# Minibinder variants against a peptidase S24/S26A/S26B/S26C domain-containing protein

Target sequence: MQNAIAINQPIKTSQMLFGSDNINDFGNRVQSCRMEGDSMQPTIEPCEVVAFVDCGGRALTSGIYVYTMDAFGRPCLFIKRIEPLADGSLKIISDNHHYETFTLNTDELKDIKIHGRVVASLAVRRFV

Starting binder, 63 residues: NKELIKLVKKLINNVKELIIELKKAIKEERPKLIELFSLIIDAQIETIIEEIEYDNKQRKKQQ

Modelled complex:
């Protein structure tokens, strides 16, 4: 249980799930990761698998992106809506309105790595 | 403009690999995969265009 417990923390998202294997529905040639937490509800539900494409390490257009940022001494992977601003900063938006929108300025952007732009998500159901 | 060319070649290679997967999905008659790979290919091509346009803007700023 990730994001609900972090409600009292500033601008914190759930711990991301790094899939150890590519999801069969996306094939072996598509980059993917699992959504952990609820910060992108209702657009992306917890445990959905997102597919993303290499975007050159930049968020040049508005969209949903996968990025990593150091948190508590380790890199954490986030899936967020990003809106690039005219001054080169990035507005980071959680589609779940219980989470605050914030802006990363150009100095703070040096500390993040953008892995790709999300294209699709698939629901993954557990049967056990 | 060595860095741009390297990136664009990488992204074009990604598109080539995705086209192979799309052809496989068509042969196997898997409509969900056909739709998925079509969307991914479109998105990858868009990122190539965006990178080229970004590089052009940076050069114009230096003129």

The site on this peptidase-domain protein centred on the hydrophobic strand residues V53 and V119. Target F26, R29 and V30 formed one flank, and the loop from D54 to T61, together with R117, formed the other. The binder met this surface with two helices.

Every structure and effect described here was computed, and none came from a binding experiment. Each variant was compared with the parent sequence, meaning the best design up to that point.

## The R29 flank and the D54 loop

Once L18Y was made, the binder was predicted to grip the target more tightly than the parent sequence did. The helix 1 leucine had only grazed target R29 and V30, whereas tyrosine hydrogen-bonded to the R29 backbone. That bond apparently outweighed losses on helix 2, where A43 and Q44 left target V53 and T47 lost its hydrogen bond to the target D54 backbone. The edit was carried forward.

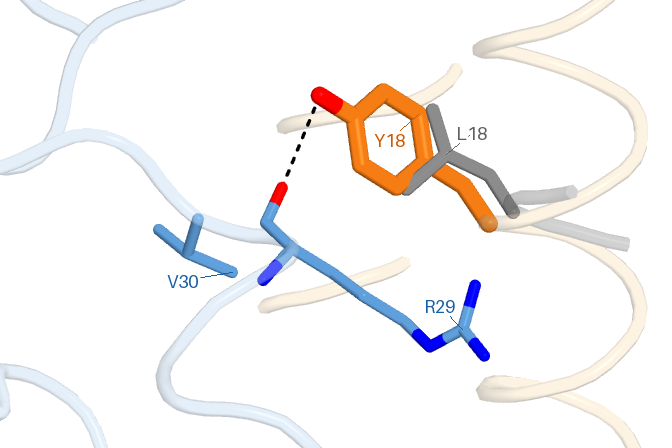
L18Y beside target R29 and V30, with the old side chain in gray, the new one in orange and target residues in blue. Only one of the repeated predictions is pictured each time, with dashes for its possible hydrogen bonds; the text counts only contacts that most of the models share.

In the T47Y variant, the modelled interaction with the target was weakened. The helix 2 threonine had rested against target C55. Tyrosine kept that contact, reached G56 and hydrogen-bonded to the C55 backbone, so the contacts alone did not explain the decline.

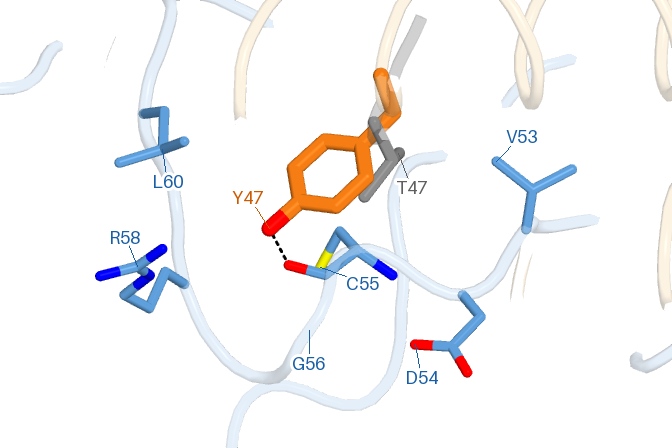
T47Y with target V53 to G56, R58 and L60.

K10T left the design a weaker binder in the prediction. The helix 1 lysine had formed a salt bridge with target D54, while threonine made no lasting contact. Pairing with that aspartate probably required both reach and positive charge.

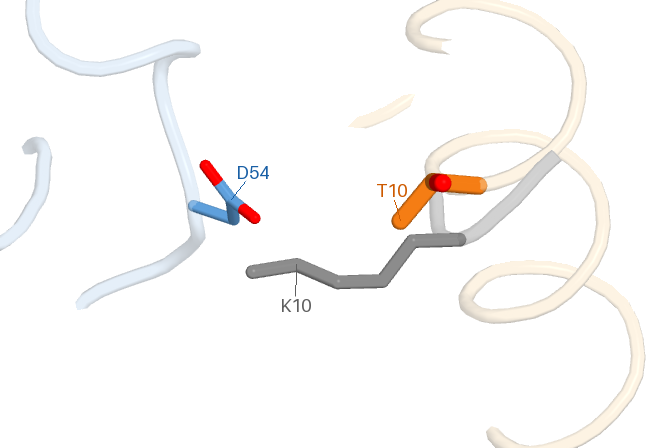
K10T opposite target D54.

Under E51H, the computed interface became much stronger. The helix 2 glutamate had paired with target R58 and leaned on L60. Histidine gave up the salt bridge, but lay against G56, R58 and L60 and hydrogen-bonded to the C55 backbone, while binder Y54 gained a hydrogen bond to target R58. A compact polar ring seemed to suit this loop better than a negative charge did, and H51 joined Y18 in the parent sequence.

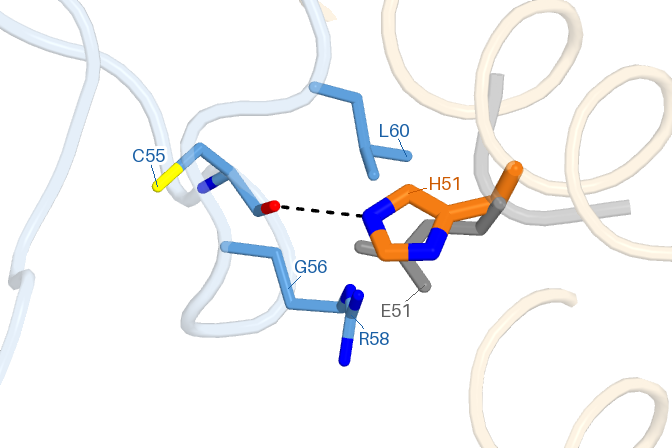
E51H among target C55, G56, R58 and L60.

L11R amounted to a large downgrade to predicted binding. The helix 1 leucine had sat against target D54, and with arginine the binder could not be placed reliably. Although arginine might look a natural partner for aspartate, the result suggested that leucine's hydrophobic packing mattered more.

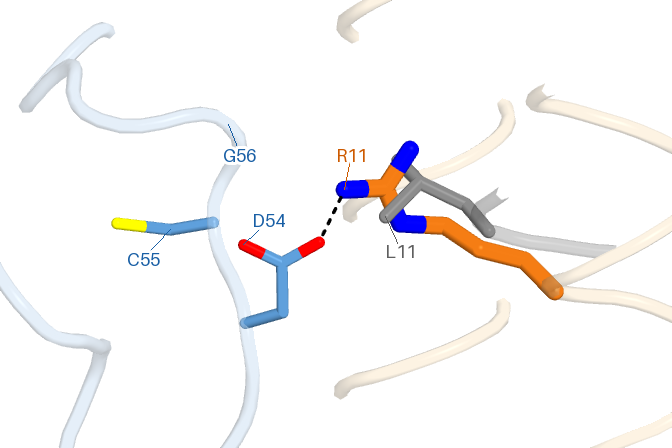
L11R near target D54, C55 and G56.

## The central strands and the adjoining loop

With Q44I in place, the binder was expected to hold the target more loosely than the parent sequence did. On helix 2, glutamine's hydrogen bond to the target D54 backbone gave way to isoleucine packing on V53. The binder also shifted, separating its E17 from target R29 and its A43 from target V119. The hydrogen bond may have helped keep the helix in register.

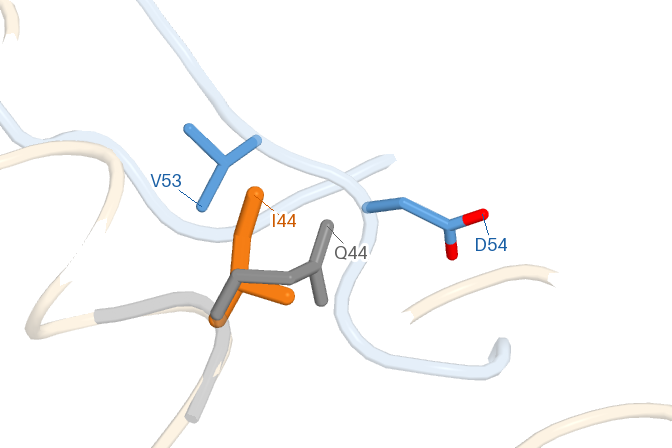
Q44I beside target V53 and D54.

In the variant combining A43W and Q44I, the predicted interaction was greatly weakened. Binder A43 had fitted against target V53 and V119 and Q44 had bonded to the target D54 backbone, but the variant had no dependable pose. Tryptophan probably crowded the strands, since Q44I alone had done less harm, though A43W was not tried separately.

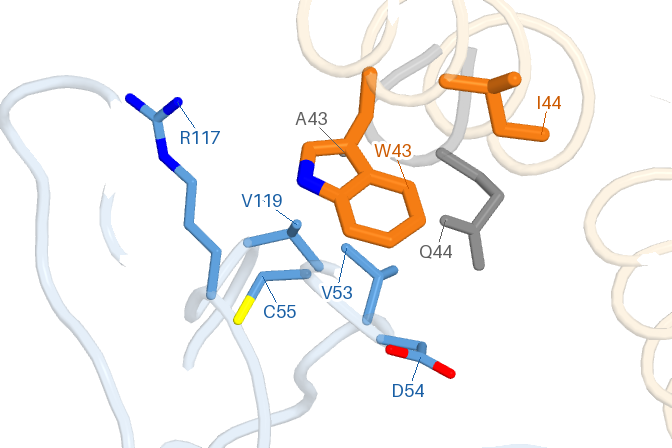
A43W and Q44I laid onto the parent sequence's pose, with target V53, D54, C55, R117 and V119.

L7N together with H51F left a much weaker binder in the model. Binder L7, on helix 1, had touched target G56, and H51 had hydrogen-bonded to the target C55 backbone. No convincing placement emerged for the variant. Asparagine is less hydrophobic than leucine and a phenyl ring cannot make histidine's bond, so either edit could have been responsible.

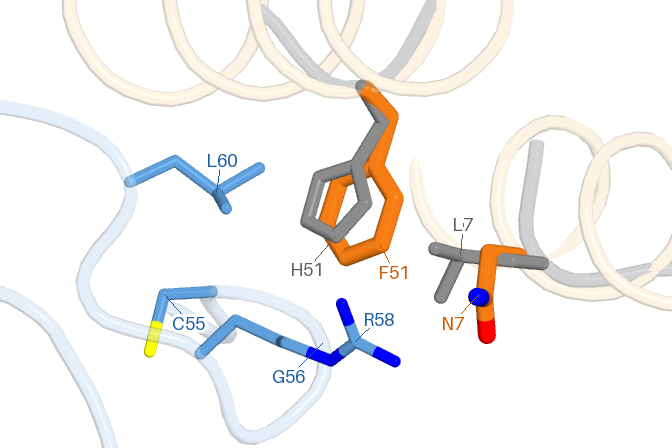
H51F and L7N around target C55, G56, R58 and L60.

Under T47Y, now on a parent sequence containing H51, the predicted interface became much weaker. Threonine had contacted only target C55. Tyrosine packed against C55, Y65 and R117 and hydrogen-bonded to Y65 and the backbones of R58 and L60. These additions did not account for the outcome, though fitting a large ring one turn from binder H51 may have been costly.

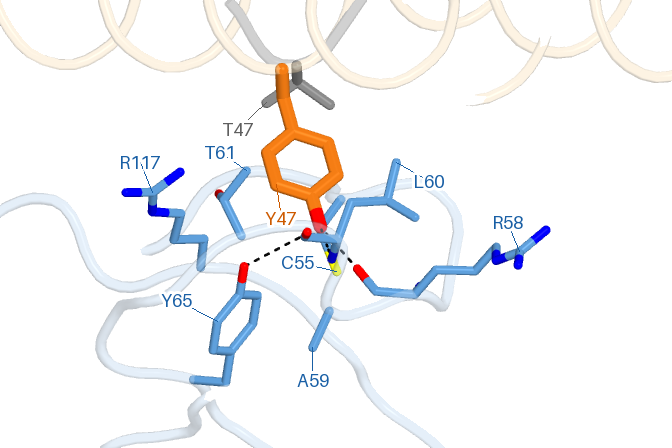
T47Y with target C55, R58 to T61, Y65 and R117.

## Helix 2 across the hydrophobic patch

L36R was a downgrade to modelled binding. Leucine had lain at the edge of contact with target A51 and A120, whereas arginine rested on F26. Binder E17 and Y18 gained packing on target R29 and V30 respectively, but binder I40 came away from target V53. A charge was plausibly a poor match for these nonpolar surroundings.

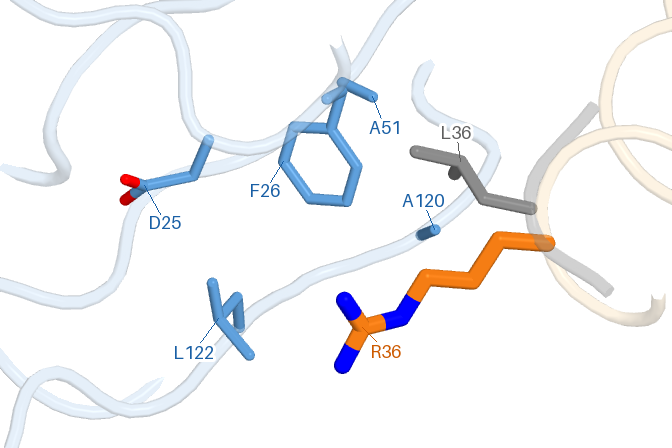
L36R near target D25, F26, A51, A120 and L122.

Once A43D was made, the binder was predicted to grip about as tightly as the parent sequence did. Aspartate kept alanine's contacts with target V53 and V119 and added a salt bridge to R117. The binder moved, and its T47 also hydrogen-bonded to that arginine. The cost of placing a charge against two valines may have cancelled these gains, and A43 was retained.

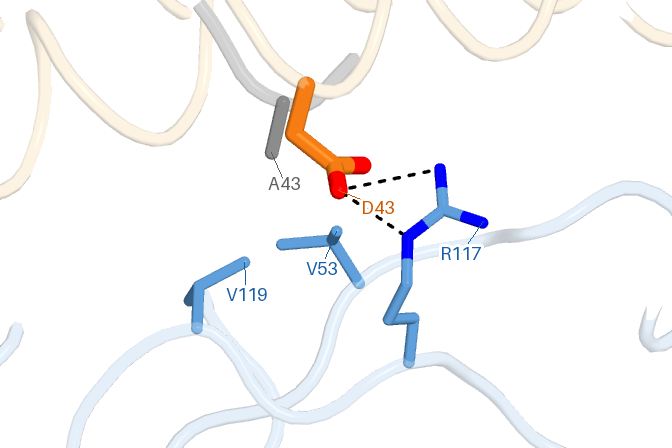
A43D against target V53, V119 and R117.

In the variant carrying I40L and T47V, the computed interaction was strengthened. Leucine kept isoleucine's packing on target V30 and V53 and extended it to V119, while valine sat on C55 as threonine had. Binder R30 gained a salt bridge to target D21, and binder L36 and Q44 settled against target F18 and V53 respectively. A closer hydrophobic fit was a likely reason, although neither edit could be credited alone. Both entered the parent sequence.

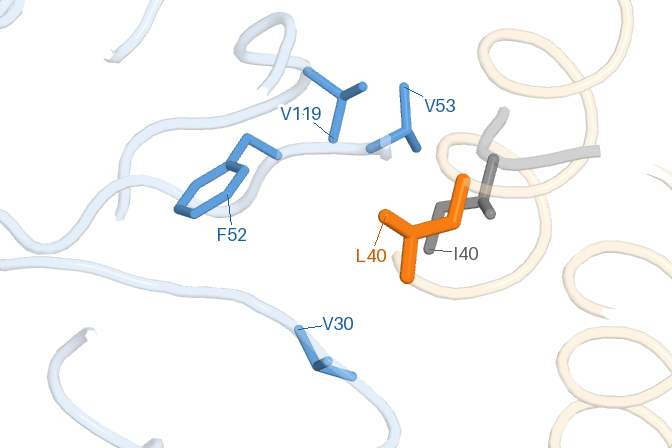
I40L with target V30, F52, V53 and V119.

## The flank around F26 and R29

E21D left the design an equally good binder by prediction. The shorter helix 1 acid kept the salt bridge to target R29 while its packing moved from R29 to F26, which binder K24 now touched as well. Charge seemed to matter more than length here, and the edit was not kept.

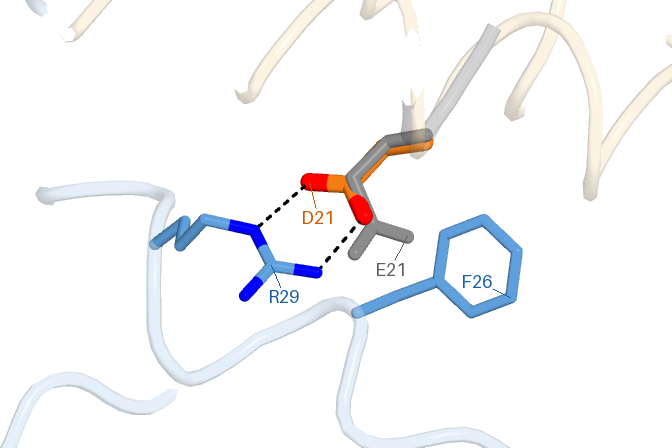
Binder E21D beside target F26 and R29.

Under E17R and L40E together, the modelled interface became weaker. On helix 1, arginine lost glutamate's salt bridge and scarcely reached target R29. Binder E40 kept leucine's neighbours, target V30, V53 and V119, but brought a charge among them. Binder R30 drew close to the like-charged target R29, and although binder F37 gained contact with that arginine, helix 2 lost packing on target F18 and F26. Either edit could have contributed.

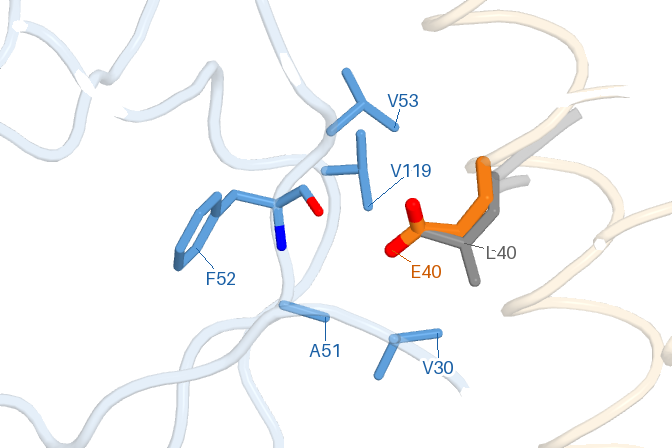
L40E among target V30, A51, F52, V53 and V119.

K32Q counted as a neutral edit for predicted binding. The helix 2 lysine had only brushed target F18 and D21, and glutamine was similarly marginal beside Q15. Binder E17 and R30 lost their salt bridges and binder L36 left target F18, suggesting that these peripheral contacts contributed little. The parent sequence kept K32.

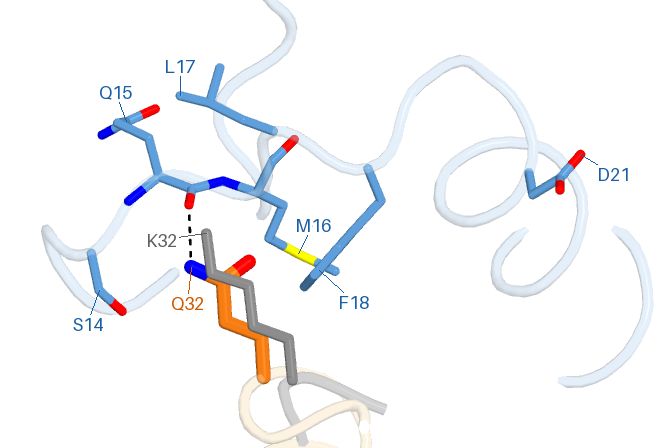
K32Q near target S14 to F18 and D21.

With F37W made, the binder was expected to grip more loosely than the parent sequence did. The helix 2 phenylalanine had spanned target F26 and V30, whereas tryptophan met only V30, and binder R30 parted from target D21. The larger ring probably fitted this spot less well.

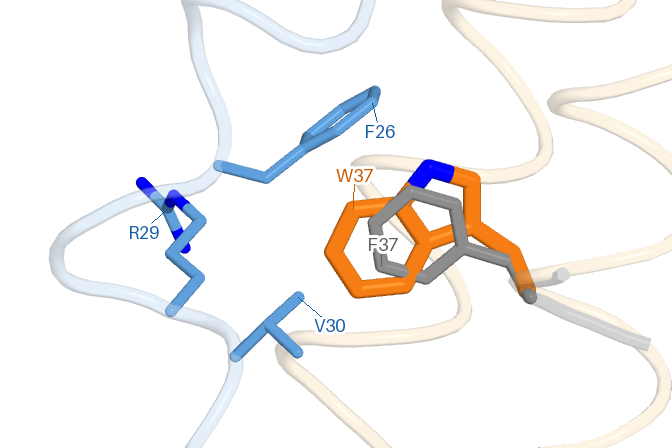
F37W against target F26, R29 and V30.

In the Y18W variant, the predicted interaction was preserved. In this parent sequence, Y18 only skimmed target R29 and V53. Tryptophan hydrogen-bonded to the R29 backbone and packed on V53, but binder Q44 lost contact with that valine and binder R30 lost its bridge to target D21. Gains and losses appeared to balance, and Y18 stayed.

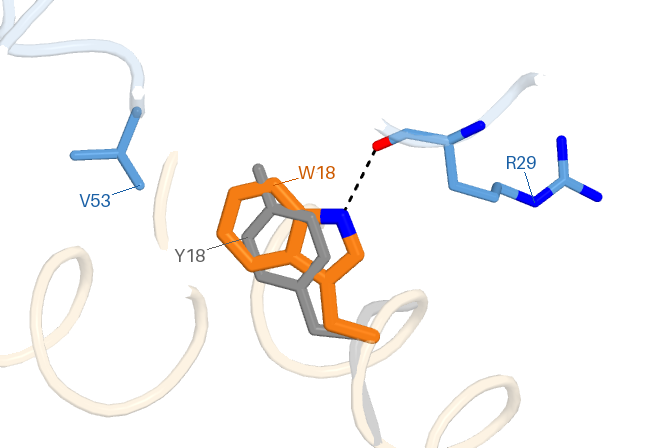
Y18W with target R29 and V53, the old binder laid onto the new pose.

## The whole interface

The best design carried L18Y, I40L, T47V and E51H. It was predicted to bind far better than the starting binder, and its interface was modelled with confidence.

Final sequence: NKELIKLVKKLINNVKEYIIELKKAIKEERPKLIELFSLLIDAQIEVIIEHIEYDNKQRKKQQ

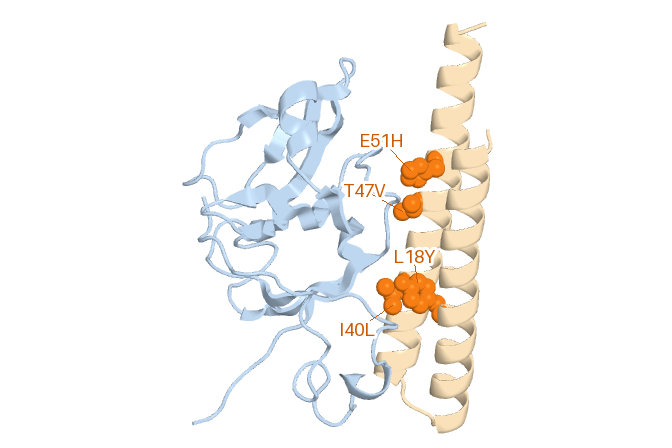
The final complex, with the target in pale blue, the binder in pale orange and side chains that differ from the start as orange spheres.

The predictions favored moderately sized hydrophobic side chains along helix 2: binder F37 on target F26 and V30, L40 and a small A43 on the central valines, and a compact V47 on target C55. At the target's D54 loop they favored backbone hydrogen bonds from binder Q44 and especially H51, supported by a positive K10 and a nonpolar L11. Near target R29, they preferred an aromatic residue capable of hydrogen bonding at binder position 18 and accepted either acid at 21.

They disfavored bulkier rings at binder positions 37 and 47, arginine at 11 or 36, and loss of the polar contacts at 10 and 44. Tryptophan at 43, L7N with H51F, and E17R with L40E also fared poorly, though only as paired edits. Extra contacts did not by themselves improve predicted binding, which seemed to depend more on how well a side chain's size and polarity matched its surroundings.